A binder to this site on a GatB/YqeY domain-containing protein from Gammaproteobacteria faces mixed chemistry: helices where acidic and basic side chains lie among hydrophobic ones, and extended stretches whose backbone is open to hydrogen bonding. The binder here is a nanobody of 119 residues.

Target sequence: MRMLLLLLPILIPPPLPAAFHACPTPHLGRSTQHVLAPRPPLKPTLRSHRMPLKQQLTDDMKAAMKSGDKHSLGVIRLINAAIKQKEVDERIELDDAAVIAVLDKMVKQRKDSVTQFEAAAREDLAQIEREEIVVIERYLPAKMGEAEIVAAIQTAMTETGASSPADIGKLMGALKPKLAGQADMGVLSTLVKQHLAG

Starting nanobody: QVQLVESGGGLVQAGGTLKLSCAASGSILSNFNLAWYRQAPGKQRELVASISYSGFTYYADSVKGRFTISKDNAENTLYLRMNSLKPEDTAVYYCKAVRLLPGLIYDYWGQGTQVTVSS

The two are predicted to dock like this:
């Protein structure tokens, strides 16, 4: 959650002021009795980034420093350290898929710790781990459920014209780049075959 | 298009309770990271509480123990129960829903609901 908060200030530091930003003038008496007037709608930030995750993490770290958000800052530093360690060890720069793999591992490790601390009746320690997971998951795509995968398949069938088993390669070629890291590829392959056999 | 609509704000005496709701339409919230933010007059917007897509929660220190974030996937609604309200909790409260996909971020804000706590 905080990633998008941090991204929001970075992405559009002033743009929020359309309605309620600490509007440079705390007045706000715009369209009348501003106290009672409906606020202009916030402009939704939709699909605002193809920014690499490493850049998002750097920007969010700077935003957390500025806002005094020590919790998010600490966790983002842990994330950046894990990424850097892997880049040094493998002598590469991680792309988004590799960053996501690092984040998945970090979350898995913390979920295991939560389970262990719960079993030991150490709720205080379990909560620390849960709060770190919240920050890490800001950068980690949720895994798609079957219904979402089916919807993506149907959209891709429409876009590619795929309609028969002979089109599996074409359909998978369109779907894999879009769904990598979000969907189980075995589940995707199975559902694609089902929809084309249909 | 996801739309988020907050409700449940109002005027309440110090020590009182309010329950904010944020109803979503256009998409299912179960895969979103969700949060409540607030902005008091003359202050920057600040995170109040968040709940990750996996269900883990975080609370700002100023509200820990008094506020509870929750969601109801069947009703597609995010909640914030606010107990033991204080005048410093006076602010406009916004819900936020975010989903990260490869190469894309879906980031939606609600319109806000006013909460005023009188001494």
């Amino acid at each position: 959650m905080r990633m998008l908060l941090l991204l929001l200030p970075i992405l559009i530091p002033p743009p929020l002021p359309a309605a309620f930003h600490a509007c440079p003038t705390p007045h706000l008496g715009r369209s009348t009795q501003h106290v009672l007037a409906p606020r202009p709608p916030l402009k939704p930030t939709l699909r605002s980034h193809r920014m690499p995750l490493k850049q998002q993490l750097t920007d969010d770290m700077k935003a957390a420093m500025k806002s005094g958000d020590k919790h998010s800052l600490g966790v983002i530093r842990l994330i950046n350290a894990a990424i850097k360690q892997k880049e040094v060890d493998e002598r590469i720069e991680l792309d988004d898929a590799a960053v996501i793999a690092v984040l998945d591992k970090m979350v898995k490790q913390r979920k295991d710790s939560v389970t262990q601390f719960e079993a030991a009746a150490r709720e205080d320690l379990a909560q620390i781990e849960r709060e770190e997971i919240v920050v890490i998951e800001r950068y980690l795509p949720a895994k798609m459920g079957e219904a979402e995968i089916v919807a993506a398949i149907q959209t891709a069938m429409t876009e590619t014209g795929a309609s028969s088993p002979a089109d599996i390669g074409k359909l998978m070629g369109a779907l894999k780049p879009k769904l990598a890291g979000q969907a189980d590829m075995g589940v995707l392959s199975t559902l694609v075959k089902q929809h084309l056999a249909g | 298009q996801v739309q988020l609509v907050e409700s449940g704000g109002g005027l309440v005496q110090a020590g009182g309770t309010l329950k904010l709701s944020c109803a979503a339409s256009g998409s299912i919230l179960s895969n979103f990271n969700l949060a409540w933010y607030r902005q008091a007059p003359g202050k920057q917007r600040e995170l109040v509480a968040s709940i990750s897509y996996s269900g883990f929660t975080y609370y700002a220190d100023s509200v820990k123990g008094r506020f509870t974030i929750s969601k109801d996937n069947a009703e597609n609604t995010l909640y914030l129960r606010m107990n033991s309200l204080k005048p410093e909790d006076t602010a406009v409260y916004y819900c936020k829903a975010v989903r990260l996909l490869p190469g894309l971020i879906y980031d939606y804000w609600g319109q806000g609901t006013q909460v005023t706590v009188s001494s």

All structures, and all verdicts on whether a substitution helps, harms or preserves binding, come from computation rather than measurement. Numbering is sequential along each chain, not by an antibody scheme. Substitutions are always in the nanobody, and each trial modifies the incumbent, the best design so far, and is compared with it.

## Trial 1

Q: L100 in CDR3 rests against target Y139, L140 and P141. What does L100R do?

A: The modelled interaction gets stronger, and L100R is carried forward. In a shifted pose, R100 keeps that packing and adds hydrogen bonds to target Q56 and the backbone of R138 and A142. Arginine probably fits because its aliphatic stem replaces leucine while its tip reaches polar partners.

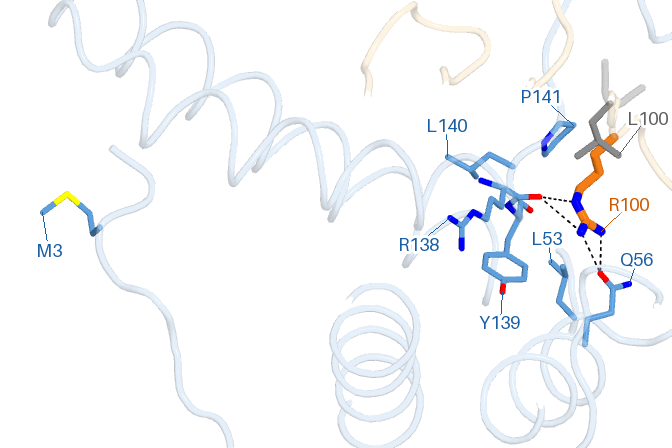
L100R, with the old side chain gray, the new one orange and target residues, including Q56 and R138 to P141, blue. Each close-up shows one of several predicted models, with close polar atoms joined by dashes; the text goes by what most predictions agree on, which may be fewer bonds.

## Trial 2

Q: N31 in CDR1 hydrogen-bonds to target E148, Y53 in CDR2 lies against target E137 and A142, and G103 in CDR3 grazes target H49 and R50. How do N31Q, Y53I and G103P fare together?

A: They are predicted to be severely damaging. The variant cannot be placed reliably on the target, and no single substitution can be blamed.

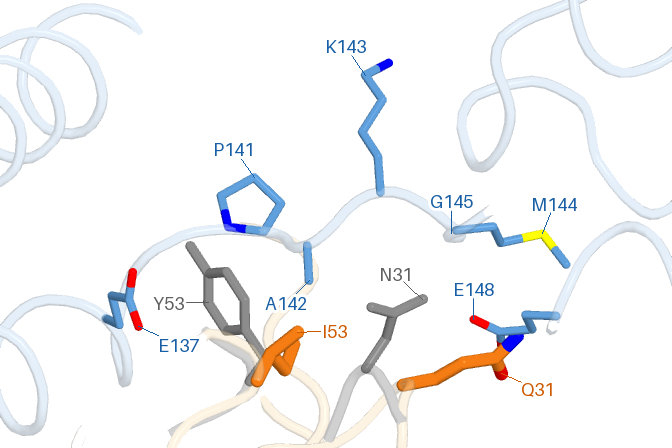
Y53I and N31Q overlaid on the incumbent's pose, near target E137, A142 and E148.

## Trial 3

Q: Y106 in CDR3 has no lasting target contact in this incumbent. What follows from Y106T?

A: The modelled interaction gets much weaker, and no dependable pose emerges. The contacts do not explain this loss.

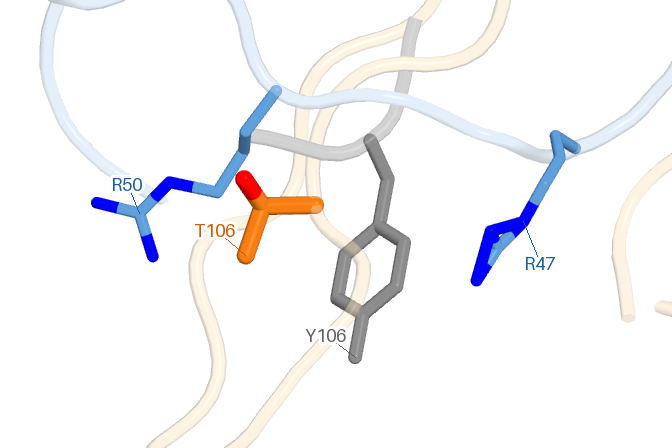
Y106T with target R47 and R50.

## Trial 4

Q: N33 in CDR1 hydrogen-bonds to the backbone of target E137. In CDR3, Y106 lacks a steady partner and Y108 brushes target T45. What about N33R, Y106E and Y108V?

A: The set is computed to be highly unfavorable, leaving the binding mode unresolved. Arginine may be too long for asparagine's backbone bond, but either tyrosine loss could also matter.

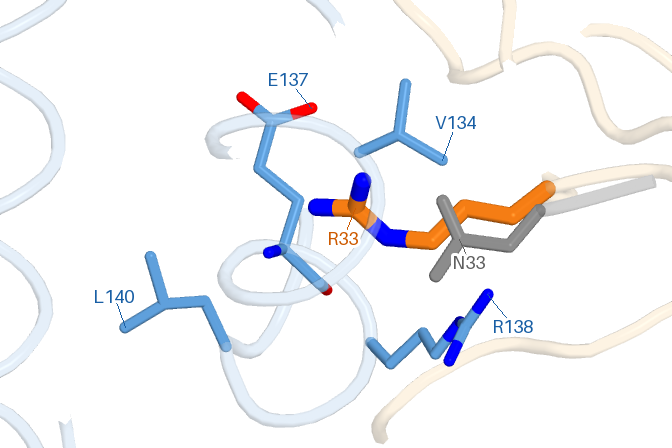
N33R overlaid on the incumbent's pose, near target V134, E137, R138 and L140.

## Trial 5

Q: N31 bonds to target E148, and Y53 meets target E137 and A142. In CDR3, K96 has no regular contact and Y108 skims target T45. What do N31D, Y53K, K96R and Y108F do?

A: The prediction is heavy damage. The pose shifts, K53 bonds to the backbone of target L140 and P141, F108 meets target P44, and R96 stays unengaged. D31 loses the bond to target E148. Repulsion between these two acids is a plausible cause, though not an isolated one.

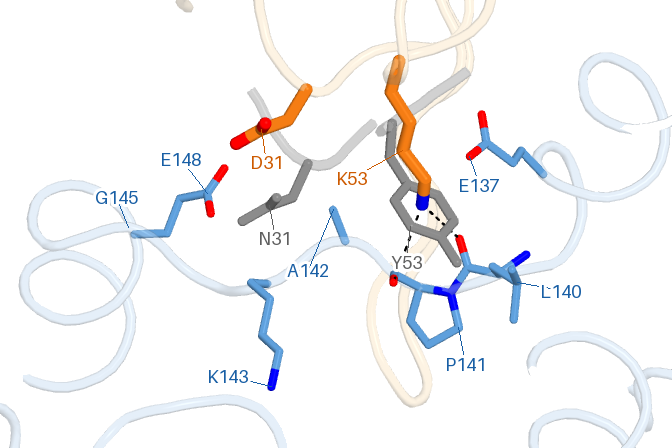
Y53K and N31D with target E137, L140, P141 and E148.

## Trial 6

Q: N31 bonds to target E148. Only light contacts link Y59 in CDR2 to target E131, and CDR3's L104 and D107 to target S48/H49 and T45, respectively. How do N31K, Y59K, L104R and D107T fare?

A: They are computed to be favorable, and all four join the incumbent. With a shift in pose, K31 forms a salt bridge to target E148, packs against A142 and bonds to the K143 backbone, while binder R99 loses its own bridge to that glutamate. R104 rests on target S48, and K59 and T107 remain peripheral. Lysine's reach and charge make N31K the likeliest contributor, but the gain belongs to the group.

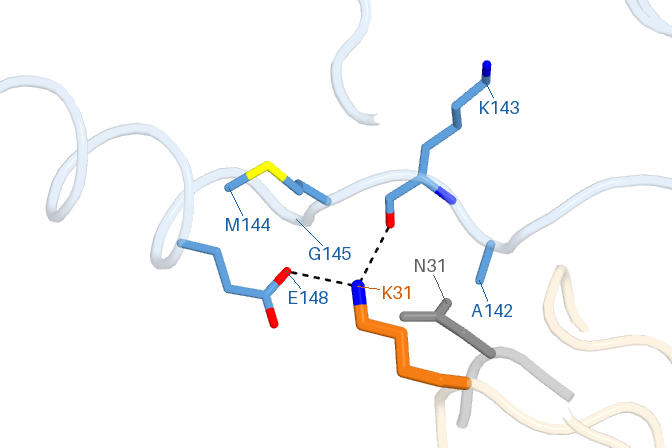
N31K with target A142, K143 and E148.

## Trial 7

Q: Y53 now covers target E137, L140, P141 and A142, and Y106 leans on target L46. K59 grazes target E131, and G103 target H49 and R50. What comes of Y53N, K59Q, G103K and Y106F?

A: The modelled interaction gets weaker. N53 keeps only target A142, and K31 loses its contacts with target A142 and K143. F106 retains target L46, while Q59 and K103 touch little or nothing. Losing the ring at position 53 may loosen its neighbor too.

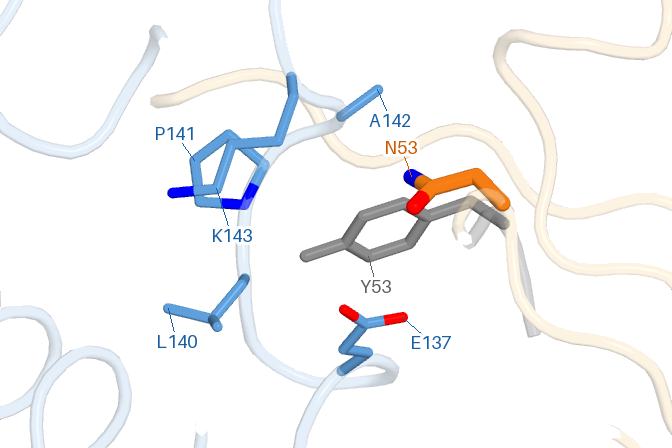
Y53N with target E137 and L140 to K143.

## Trial 8

Q: In CDR2, Y58 sits against target H71, E131 and V134, and S50 skims that valine. In CDR3, P102 has no steady partner and T107 brushes target P44 to L46. What do S50A, Y58N, P102D and T107Y do?

A: They are predicted to be very damaging, with no trustworthy pose. Removing Y58's broad packing is a reasonable suspect, although it is not tested alone.

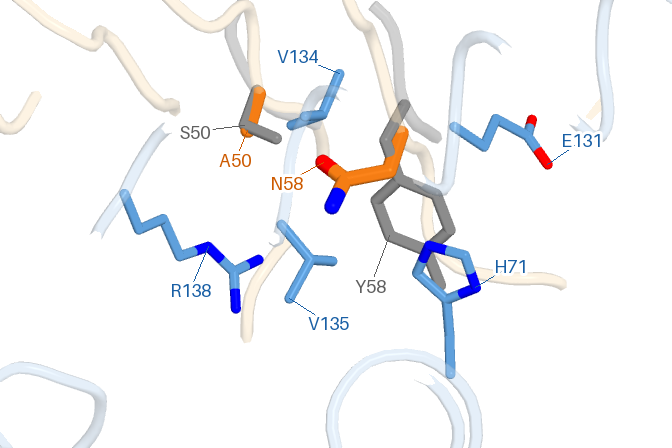
Y58N and S50A overlaid on the incumbent's pose, near target H71, E131 and V134.

## Trial 9

Q: Y53 spans target E137, L140, P141 and A142. What does Y53I do by itself?

A: It is computed to be unfavorable. I53 reaches only target A142, and K31 again lets go of target A142 and K143, although S54 gains a backbone hydrogen bond to target E137. A short, branched hydrophobe apparently cannot cover the surface that tyrosine does.

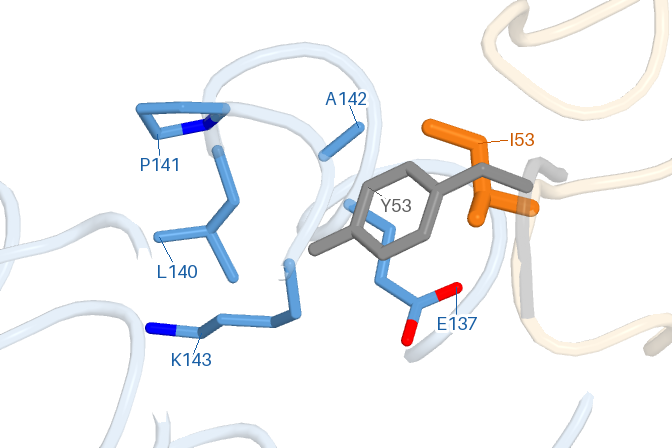
Y53I with target E137 and L140 to K143.

## Trial 10

Q: S52 in CDR2 hydrogen-bonds to target E137, beside the patch under Y53. R104 contacts target S48, and Y108 target P44. What about S52D, Y53G, R104P and Y108W?

A: The modelled interaction gets far weaker, and the nanobody's placement is uncertain. An acid facing target E137 and a missing side chain at binder position 53 could both contribute.

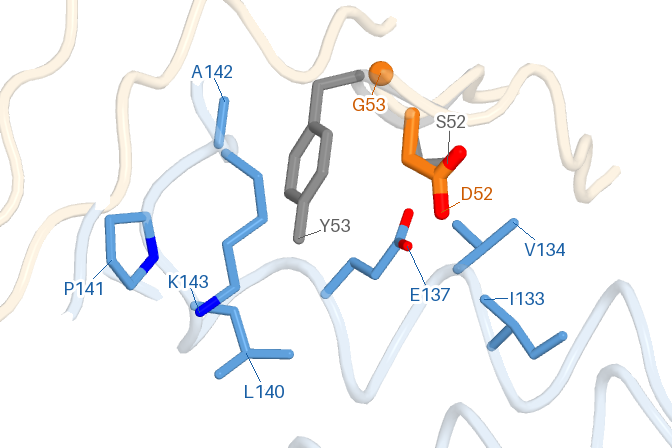
Y53G and S52D overlaid on the incumbent's pose, near target E137, P141 and A142.

## Trial 11

Q: R100 bonds to target Q56 and the R138 backbone, and lies along Y139 to P141. How does R100V fare?

A: It is predicted to be tolerated, with no clear gain, so R100 stays. V100 preserves the packing without those hydrogen bonds. The shifted pose trades other contacts, gaining a backbone bond from I105 to target H49 and losing one from T57 to target Q127. Nonpolar packing may be this position's basic requirement, with the polar bonds replaceable.

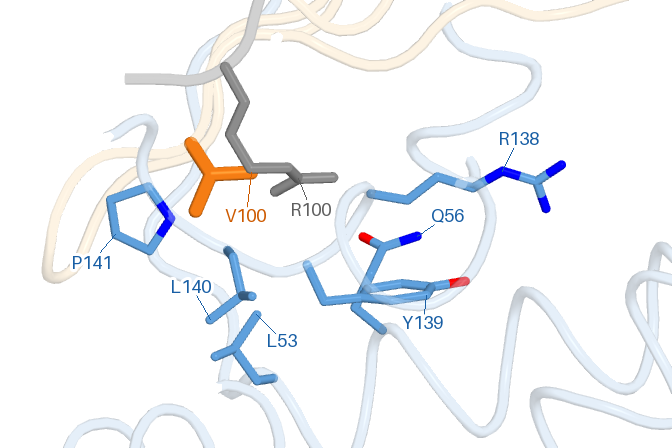
R100V with target Q56 and R138 to P141.

## Trial 12

Q: S52 bonds to target E137, Y53 covers target E137 and L140 to A142, and Y106 touches target L46. What follows from S52T, Y53S and Y106A?

A: The combination is computed to be unfavorable. The nanobody adopts a different pose, in which T52 and A106 have no stable contacts and S53 just reaches target A142. Disturbing two adjacent CDR2 residues may remove an anchor.

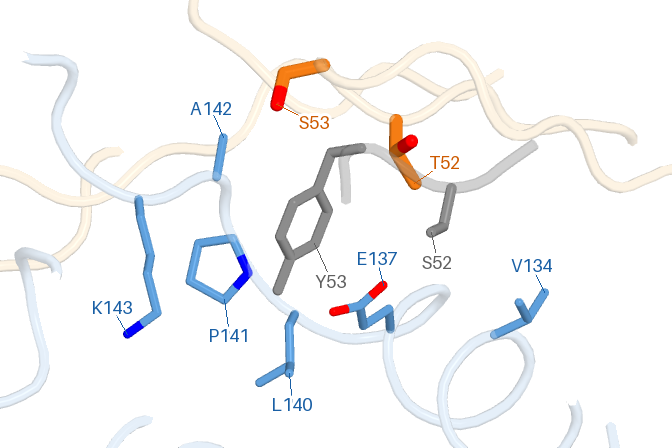
Y53S and S52T with target E137, P141 and A142.

## Trial 13

Q: P102 in CDR3 makes no consistent target contact. What does P102I do?

A: The modelled interaction is essentially unchanged, and the incumbent stands. I102 only grazes target I100 and P141, probably burying too little surface to matter.

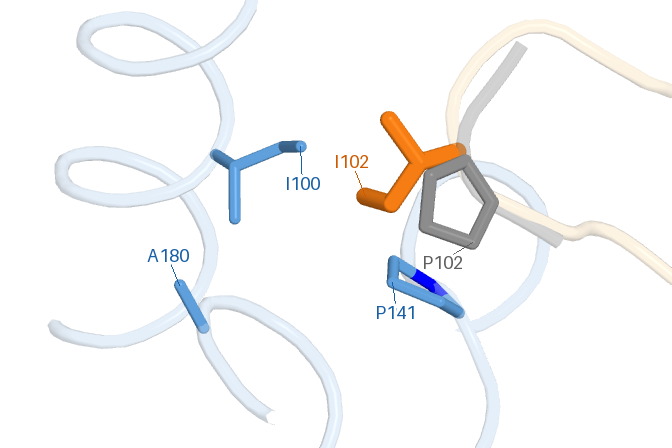
P102I with target I100, P141 and A180.

## Trial 14

Q: Y53 covers target E137 and L140 to A142, G103 brushes target H49 and R50, and Y106 meets target L46. How do Y53Q, G103D and Y106Q fare?

A: They are computed to be neutral and are not kept. Q53 holds only target A142, and Q106 skims target R47 and S48. However, D103 and R100 both bond to the backbone of target M51, and R100 reaches target L53 while releasing R138. Gains in CDR3 may offset the reduced CDR2 packing.

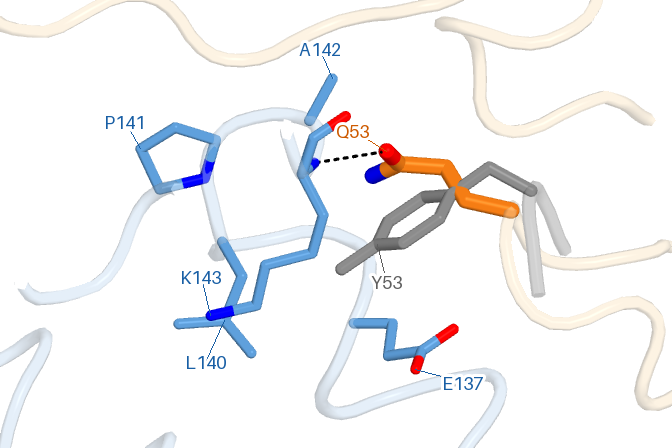
Y53Q with target E137 and L140 to K143.

## Trial 15

Q: In the present incumbent, Y106 rests on target L46. What does Y106T do here?

A: This time it is predicted to be tolerated, leaving the incumbent in place. As the pose shifts, T106 hydrogen-bonds to target S48 and I105 pairs with the backbone of target H49, but R104 nears the like-charged target R50 and Y108 leaves target P44. The contrast with trial 3 suggests that the effect depends on the substitutions adopted in trial 6.

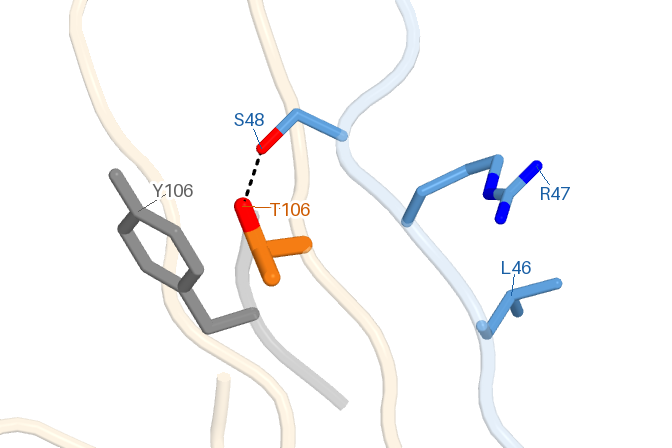
Y106T with target L46, R47 and S48.

## Trial 16

Q: Y53 and R100 both engage the target's E137 to A142 stretch, and R100 also bonds to target Q56. I105 lightly contacts target R47 to H49 and Q56, and Y108 lies on target P44. What about Y53V, R100P, I105K and Y108F?

A: A large loss is predicted. In a shifted pose, V53 and F108 make only glancing contacts, K105 meets target Q56, and P100 retains just target Y139 and L140. Thinner packing at both 53 and 100, perhaps with backbone strain from proline, could account for it.

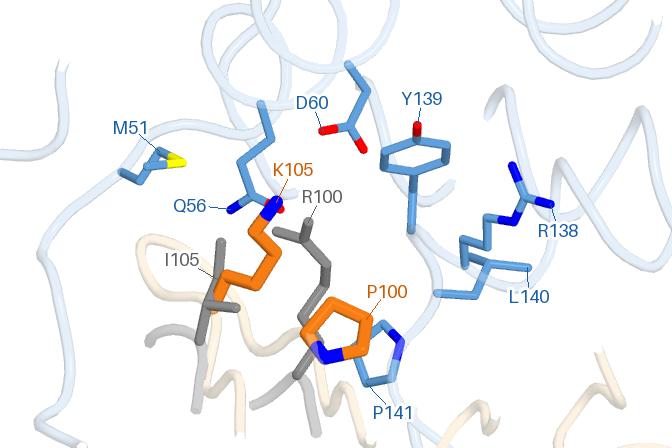
R100P and I105K with target M51, Q56 and R138 to P141.

## Trial 17

Q: F56 in CDR2 lies against target K111, R130 and I133. In CDR3, V98 has no steady partner and Y106 touches target L46. What do F56Y, V98A and Y106T do?

A: Together they are predicted to be advantageous, and all are kept. Y56 has the same partners as phenylalanine, A98 stays unengaged, and T106 bonds to target S48. The pose shifts, and R100 trades its bond to target R138 for the M51 backbone, packing against L53 and a salt bridge to D96. Since Y106T alone is neutral in this background, F56Y or V98A probably contributes, possibly in concert with it.

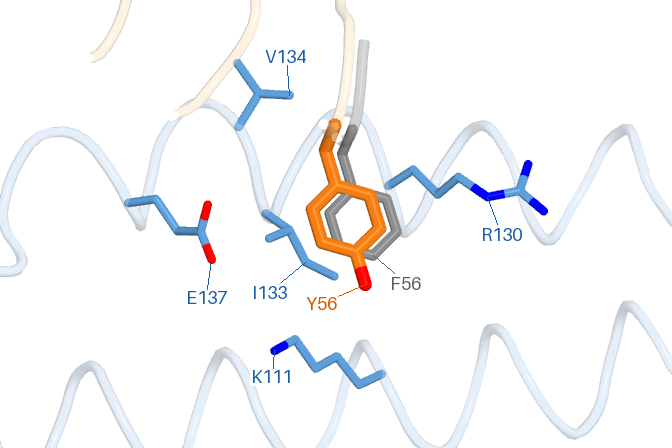
F56Y with target K111, R130 and I133.

## The resulting design

The best design comes from trial 17, and its modelled interaction is far stronger than the starting one. It carries N31K, F56Y, Y59K, V98A, L100R, L104R, Y106T and D107T.

Final sequence: QVQLVESGGGLVQAGGTLKLSCAASGSILSKFNLAWYRQAPGKQRELVASISYSGYTYKADSVKGRFTISKDNAENTLYLRMNSLKPEDTAVYYCKAARRLPGRITTYWGQGTQVTVSS

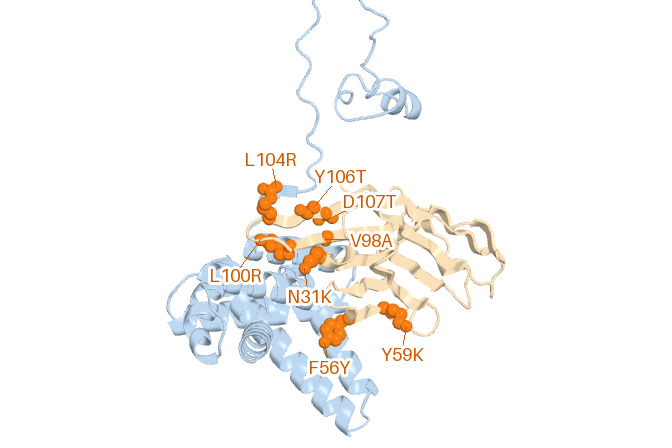
The final complex, with the target pale blue, the binder pale orange and side chains that differ from the start as orange spheres.

## What this target wants

The predictions favor a CDR2 with aromatic side chains at 53, 56 and 58, and serines at 52 and 54 that hydrogen-bond to target E137. Among these, only Y53 is supported by a single substitution. In CDR1, they favor N33 against the backbone of target E137 and a long, positive residue at 31 facing target E148. Framework K64 adds a salt bridge to target E131.

In CDR3, position 100 should pack along target Y139 to P141. Arginine does so and adds polar contacts, although valine is tolerated. Binder residues 103 to 107 pair with target R47 to M51 largely through backbone hydrogen bonds, and threonine at 106 suits target S48, though it is not accepted in every background.

The predictions argue against shrinking Y53 without compensation elsewhere. More tentatively, because these substitutions come only in groups, they disfavor acids at 31 or 52, arginine at 33, loss of the ring at 58, and proline at 100, 103 or 104.